The target was a DUF4402 domain-containing protein from an Ignavibacteria bacterium, with the sequence: MKHFGKLLTFIIICHSILSAQQVSVPGTARVNMIKPLSITAINNSINFGEIFLTGSAFVYNLHPSQGAVFRIEGHPNRNVIISFSSTSLSNAQWVSQYGGTVGSLNYTPYVVHTGASSVYDLPQVVTNGGSYQLQDVNQNGILYVWVGGTINIQANQPIGDYTGTFNITVTY

The starting binder was a nanobody of 116 residues: EVQLQASGGGLVQAGGSLRLSCAASRSISGMVRVGWYRQAPGKQRELVASIAVEDTTFYPDSVKGRFAISRDNAENTVYLQMNSLKPEDTAVYYCNTITGGFEEFWGQGTQVTVSS

The predicted pose of the binder on its target:
Amino acid sequence: MKHFGKLLTFIIICHSILSAQQVSVPGTARVNMIKPLSITAINNSINFGEIFLTGSAFVYNLHPSQGAVFRIEGHPNRNVIISFSSTSLSNAQWVSQYGGTVGSLNYTPYVVHTGASSVYDLPQVVTNGGSYQLQDVNQNGILYVWVGGTINIQANQPIGDYTGTFNITVTY
Amino acid sequence: EVQLQASGGGLVQAGGSLRLSCAASRSISGMVRVGWYRQAPGKQRELVASIAVEDTTFYPDSVKGRFAISRDNAENTVYLQMNSLKPEDTAVYYCNTITGGFEEFWGQGTQVTVSS
Repeated sequence: MKHFGKLLTFIIICHSILSAQQVSVPGTARVNMIKPLSITAINNSINFGEIFLTGSAFVYNLHPSQGAVFRIEGHPNRNVIISFSSTSLSNAQWVSQYGGTVGSLNYTPYVVHTGASSVYDLPQVVTNGGSYQLQDVNQNGILYVWVGGTINIQANQPIGDYTGTFNITVTY
Repeated sequence: EVQLQASGGGLVQAGGSLRLSCAASRSISGMVRVGWYRQAPGKQRELVASIAVEDTTFYPDSVKGRFAISRDNAENTVYLQMNSLKPEDTAVYYCNTITGGFEEFWGQGTQVTVSS
């Protein structure tokens, strides 16, 4: 009675199990979702109005409360960089229609913010390239910016309608 | 309230130079504009120089190239350097400022007399 050997040897050879050492280390995945910036002109007009020449040079002023108003919206409590610059106003388009002498005016902006207030109250100076925090209003970052400034008028300033472009740039 | 004290006026010969000073009672670094005006007898007061925030300067054509405005924020003082003076520059010279609140303040005048 010999019922062993040759068939059982085939089954044992097929299953060698290797135990592998496993090592692991955790990493952290992270993303920060930021509310995008927007800027809205509540009033985009920096209007010095009608100015009568006097025959003498003088400075004319526009108070920021009477100037342009912008609302900045974005991520609450995040700082933004606000940039703007002086620009030249020209009567060249007016002269092209009506004749006369082309002149220029240097416009120097004066900029303030009132935080999240849509009313001109407790203004704080905004400097070119300065950093300012968006105030949190119901998880919306808000800042109101008001723009006035000054122009310098020559004694013999050419007459006509002076226009130019004011640009305000906001970045994170 | 800002007090402004102008000084440095006097008598000078044509072609000469003079330097005016305007001392402020508080910081000038936050002011919208500081300027110099002049008024001769029987004439309107006229701007001769201004310096705005970030040190942007302006000169009317009558003095451009001859006058230079500068400021020293540490000393709260504004200067007017006047070169190549002419008899027509004879006037009382005033400094003025526009503050951050857009209020305007004037200094006492200083006499500049240019003889031929």

The site lay largely on target strands and their adjoining loops. At one end, target Y110 met binder V32 in CDR1 and G100 and F102 in CDR3. At the other, framework L47 formed a backbone hydrogen bond with target A57, while binder S50, F58 and D61 engaged target N152 and Q154. Residues are numbered sequentially along each chain, without an antibody numbering scheme. All structures and effects on binding were computed, and none was tested experimentally. Each step was made on, and compared with, the best design so far, called the parent.

The first step, E to D at position 54 in CDR2, improved the modelled interface. The glutamate had made no lasting contact, whereas the aspartate hydrogen-bonded to target S86. Binder A52 and V53 also came to rest against target T108 and Y110, respectively. The shorter side chain probably placed its carboxylate better for the serine hydroxyl and let the loop sit closer. D54 was carried forward.

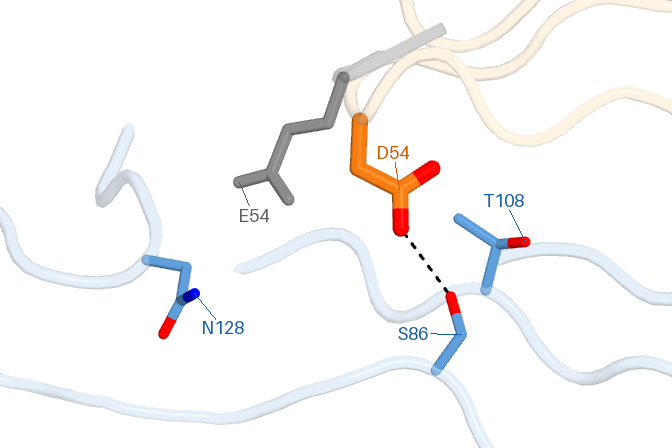
E to D at binder position 54 near target S86, T108 and N128, with the old side chain in gray, the new one in orange and target residues in blue. The close-ups each come from a single predicted structure, whose polar contacts are dashed; the text follows the consensus of the predictions, so the two can differ.

Combining G to T at position 30 in CDR1 with S to N at position 50 in CDR2 gave a design that ranked higher. Where the glycine had only grazed target Y110, T30 hydrogen-bonded to it through the backbone and lay against target V125. N50 kept the serine's bond to target N152. Binder R33 and L47 lost contact with target V59, and R33 now bonded to target T108 and T150. Although neither substitution could be credited alone, both entered the parent.

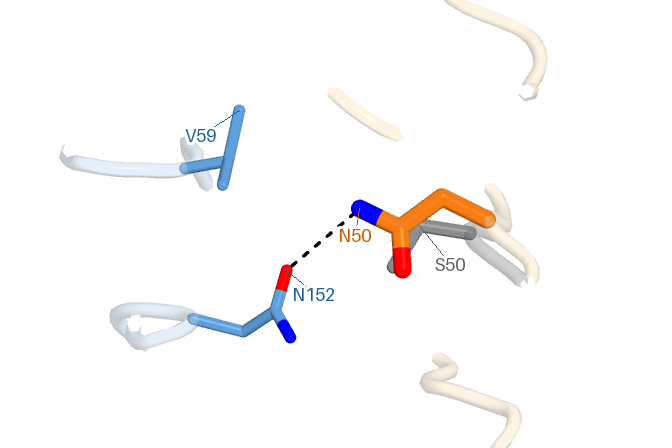
S to N at binder position 50, with target V59 and N152.

With G to K at position 100 in CDR3, the modelled interface deteriorated sharply. The glycine had by now only a marginal contact with target Y110. The lysine leaned on target V125, but binder T30 lost its bond to Y110, and binder V53 and I98 lost their contacts with target Y110 and V59. The lysine may have crowded the patch that T30 occupied, and it was not kept.

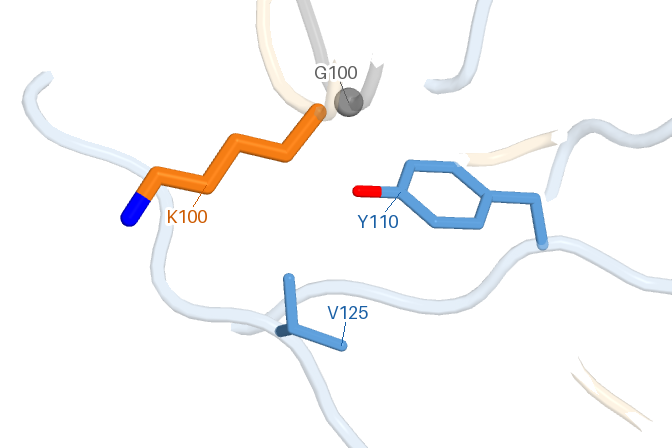
G to K at binder position 100, with target Y110 and V125.

G to E at the same position ranked better and became the new parent. The glutamate only brushed target Y110 and V125, and the T30 bond survived, although binder F102 lost contact with target L62. These contacts did not explain the gain.

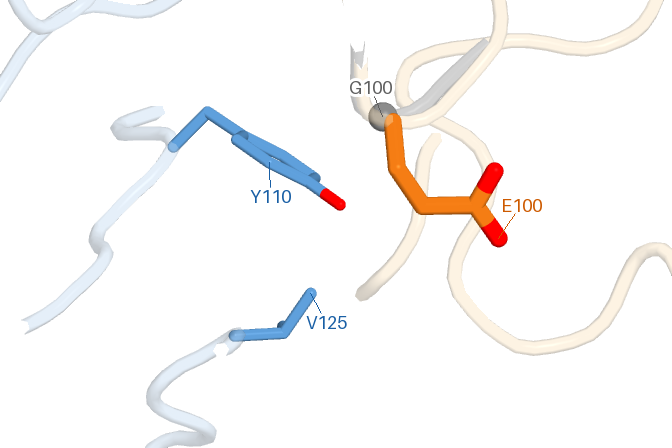
G to E at binder position 100, with target Y110 and V125.

Next came E to F at position 100, which ranked far lower. The phenylalanine engaged target Y110 and V125 much more fully than the glutamate had, and its backbone bonded to Y110. However, binder T30 and V53 lost their hold on that tyrosine, and binder R33 lost its bond to target T108. Local packing seemed to have come at the expense of the other two loops, and E100 stayed.

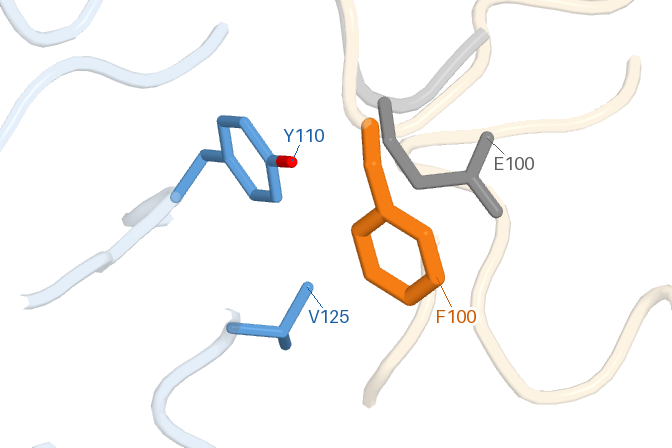
E to F at binder position 100, with target Y110 and V125.

A to Y at position 52, together with D to E at position 54, made the modelled interface much worse. The tyrosine kept the alanine's contact with target T108 and added hydrogen bonds to target T150 and N152, while binder R33 lost its bonds to T108 and T150, perhaps displaced by the ring. E54 reached the backbone of target N128 in place of S86. Since this also reversed an earlier gain, the tyrosine could not be blamed alone. Neither substitution was retained.

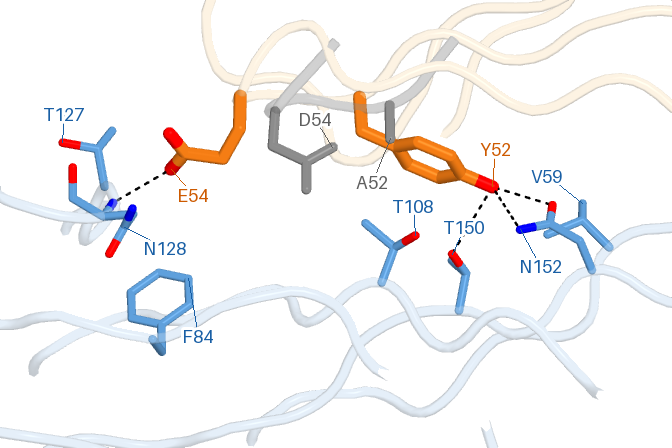
A to Y at binder position 52 and D to E at position 54, with target residues including T108, N128, T150 and N152.

R to Q at position 33 in CDR1 left the ranking essentially unchanged. The arginine's hydrogen bonds to target T108 and T150 gave way to glancing contacts with target V59 and N152, and binder I98 separated from V59. Those bonds apparently contributed little net benefit, but with nothing gained the parent kept R33.

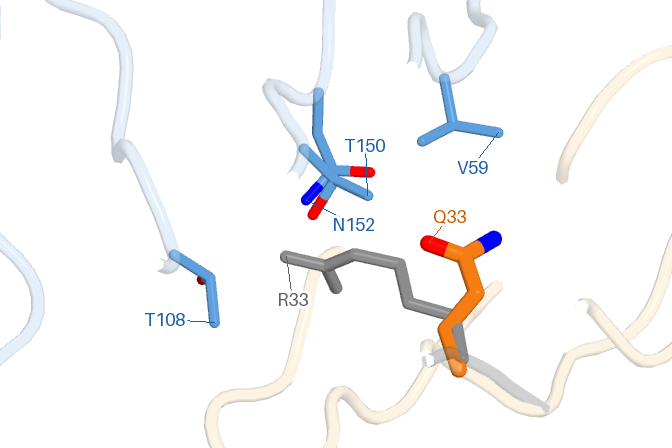
R to Q at binder position 33, with target V59, T108, T150 and N152.

After V to Y at position 53 in CDR2, the design again ranked about level with the parent. The valine had rested on target Y110 alone. The tyrosine also reached target F84, V125 and T127, and hydrogen-bonded to the backbone of target V111 and V126. There was evidently room for a ring, though the cost of burying polar groups may have offset the new contacts. V53 remained.

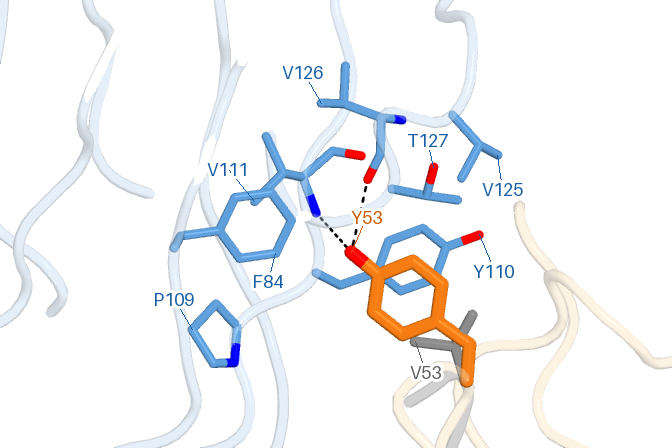
V to Y at binder position 53, with target residues including F84, Y110, V111, V125, V126 and T127.

Pairing F to L at position 58 in CDR2 with G to Y at position 101 in CDR3 made no appreciable difference to the ranking. Binder F58 had lain against target N152 and Q154; the leucine kept N152 and exchanged Q154 for the target's own F58. Y101 met target P123, whereas the glycine had skimmed target H63. Binder R33 moved from target T108 and T150 to V59 and N61. Leucine seemed an adequate hydrophobic replacement in this combination, but the pair was not adopted.

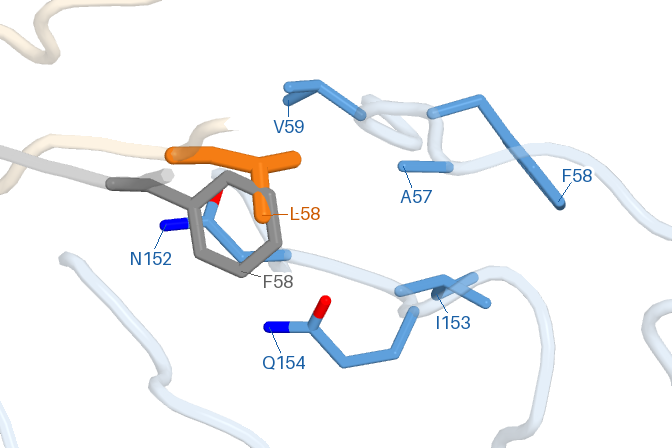
F to L at binder position 58, with target residues including F58, N152 and Q154.

F to D at position 58 ranked far worse and was discarded. The variant could not be placed reliably on the target, so no new contacts could be described. A short, charged side chain was presumably a poor replacement for a ring that had covered target N152 and Q154.

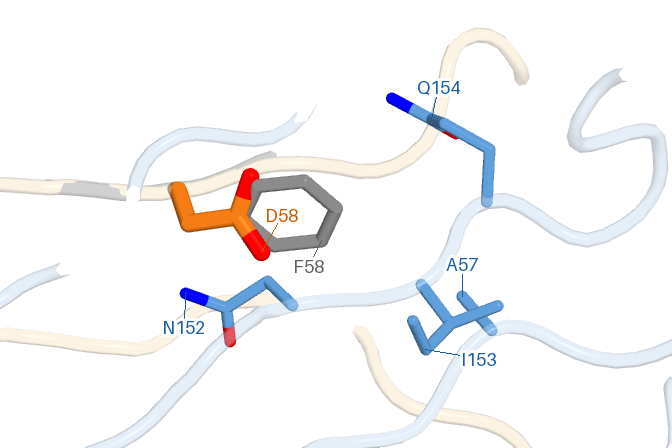
F to D at binder position 58, with the variant laid onto the parent's pose beside target A57, N152, I153 and Q154.

The modelled interface neither improved nor deteriorated with R to S at position 33. The serine made no persistent contact in place of the arginine's bonds to target T108 and T150. Binder L47 and N50 took up contact with target V59 as binder I98 lost it, so neighbours may have compensated. The parent was unchanged.

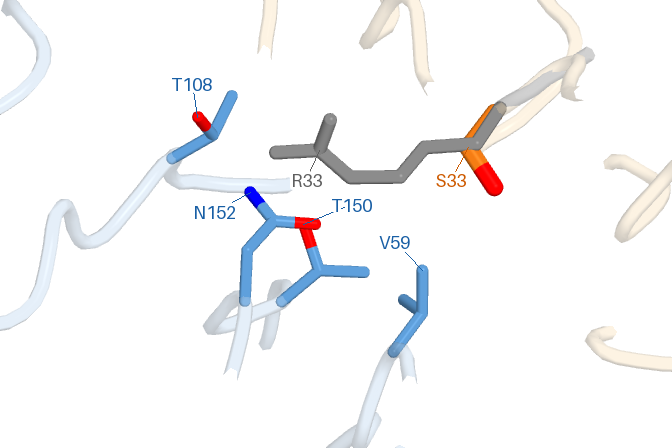
R to S at binder position 33, with target V59, T108, T150 and N152.

Two CDR3 substitutions, G to Y at position 101 and E to N at position 104, together ranked much the same as the parent. Like the glycine, Y101 only skimmed target H63, and N104 came lightly against target N61 where the glutamate had made no regular contact. Both positions appeared peripheral, and neither substitution was kept.

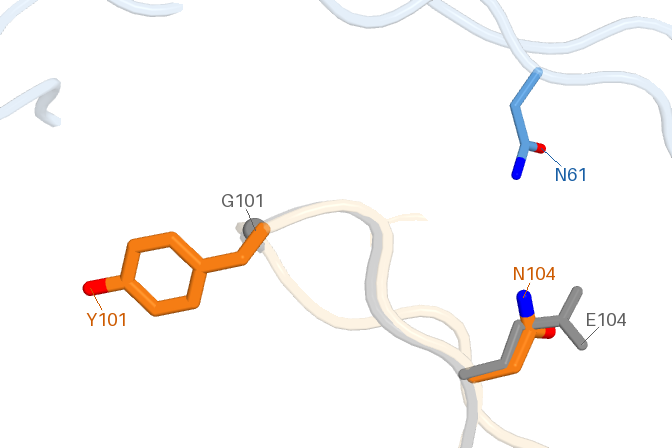
G to Y at binder position 101 and E to N at position 104, with target N61.

R to N at position 33 also held its rank without displacing the parent. The asparagine bonded to target N61 instead of T108 and T150. The backbone bond between binder L47 and target A57 disappeared, as did the bond from binder N50 to target N152, while N50, D54 and F102 of the binder gained contacts with target V59, T108 and L62, respectively. This part of the interface seemed able to trade one set of interactions for another.

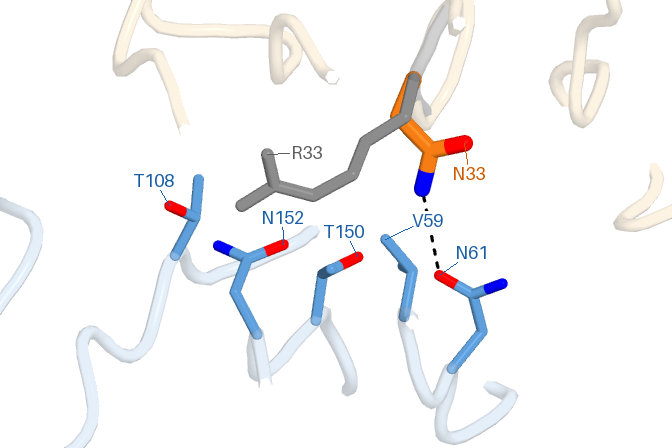
R to N at binder position 33, with target V59, N61, T108, T150 and N152.

A large deterioration of the modelled interface followed E to L at position 100, which was rejected. The leucine settled against target V125, which the glutamate had only brushed. Binder T30 lost its bond to target Y110, and binder R33 lost its bonds to target T108 and T150. Lysine, phenylalanine and leucine had thus all packed against V125 and cost the T30 bond, suggesting competition with CDR1 that glycine and glutamate avoided.

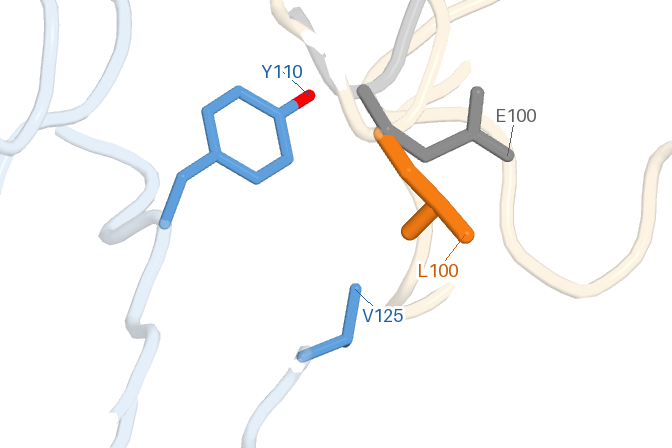
E to L at binder position 100, with target Y110 and V125.

F to I at position 102 in CDR3 ranked much lower. The ring had fitted among target N61, H63, P64, Y110 and G149, and the isoleucine no longer reached P64 or G149. Binder E100 gained a backbone bond to Y110, but binder T30 and V53 lost their interactions with it. A branched aliphatic side chain probably could not fill the space as the flat ring had, so F102 was retained.

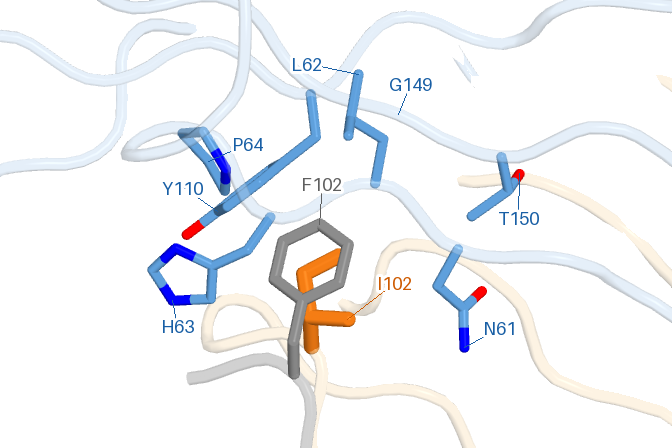
F to I at binder position 102, with target residues including N61, H63, P64, Y110 and G149.

The modelled interface deteriorated markedly with F to P at position 58, and the parent stood. Proline contacted target N106 and N152 and made a backbone bond to N152, but gave up the ring's contact with target Q154. Binder D61 also lost a hydrogen bond to Q154. Proline probably covered too little of this surface and may have distorted the binder's strand.

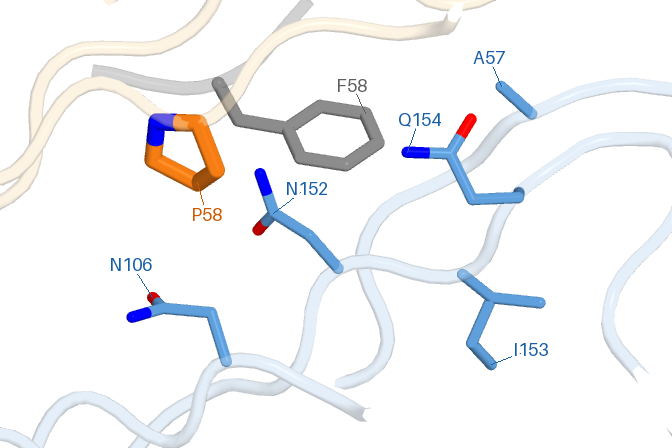
F to P at binder position 58, with target residues including N106, N152 and Q154.

R to K at position 33 ranked alongside the parent and was not adopted. The lysine kept the contact and bond with target T150 and bonded to target N152 instead of T108, while binder I98 again left target V59. Keeping the positive charge gave no evident advantage over the neutral replacements.

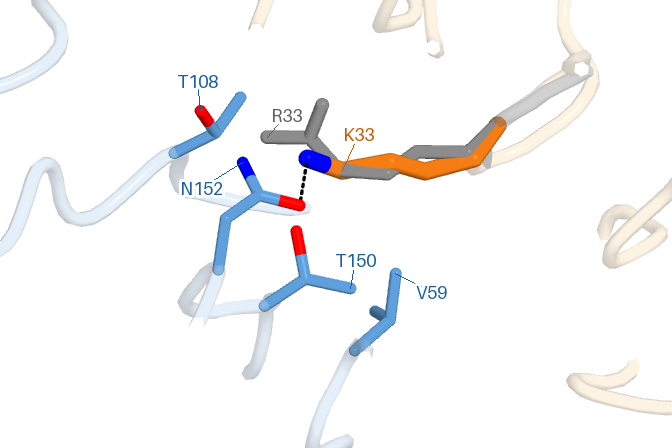
R to K at binder position 33, with target V59, T108, T150 and N152.

The best design overall carried G to T at position 30, S to N at position 50, E to D at position 54 and G to E at position 100. It ranked far higher than the start, with a confidently predicted interface, and its sequence was: EVQLQASGGGLVQAGGSLRLSCAASRSISTMVRVGWYRQAPGKQRELVANIAVDDTTFYPDSVKGRFAISRDNAENTVYLQMNSLKPEDTAVYYCNTITEGFEEFWGQGTQVTVSS

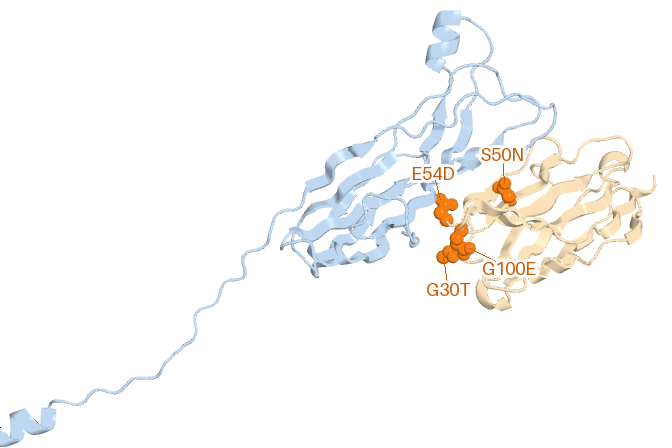
The final complex, with the target in pale blue, the binder in pale orange and the side chains that differ from the start as orange spheres.

The predictions favoured a binder that surrounded target Y110 with T30, V32, V53 and an aromatic F102, whose ring also reached target P64 and G149. At the other end, they favoured a sizeable hydrophobic residue at binder position 58 against target N152, beside the hydrogen bonds from binder D61 to target Q154, with binder L47 along target A57. A short acidic side chain at position 54 suited target S86. T30 and N50 were favoured as a pair, and glutamate was the preferred residue at position 100.

The substitutions to avoid, by these predictions, were lysine, leucine or phenylalanine at position 100, isoleucine at 102, aspartate or proline at 58, and Y52 combined with E54. Position 33 accepted every polar replacement tried, and positions 53, 101 and 104 tolerated their substitutions without benefit. Additional contacts alone did not raise the ranking, and every variant that lost the backbone bond from binder T30 to target Y110 was predicted to bind much less well.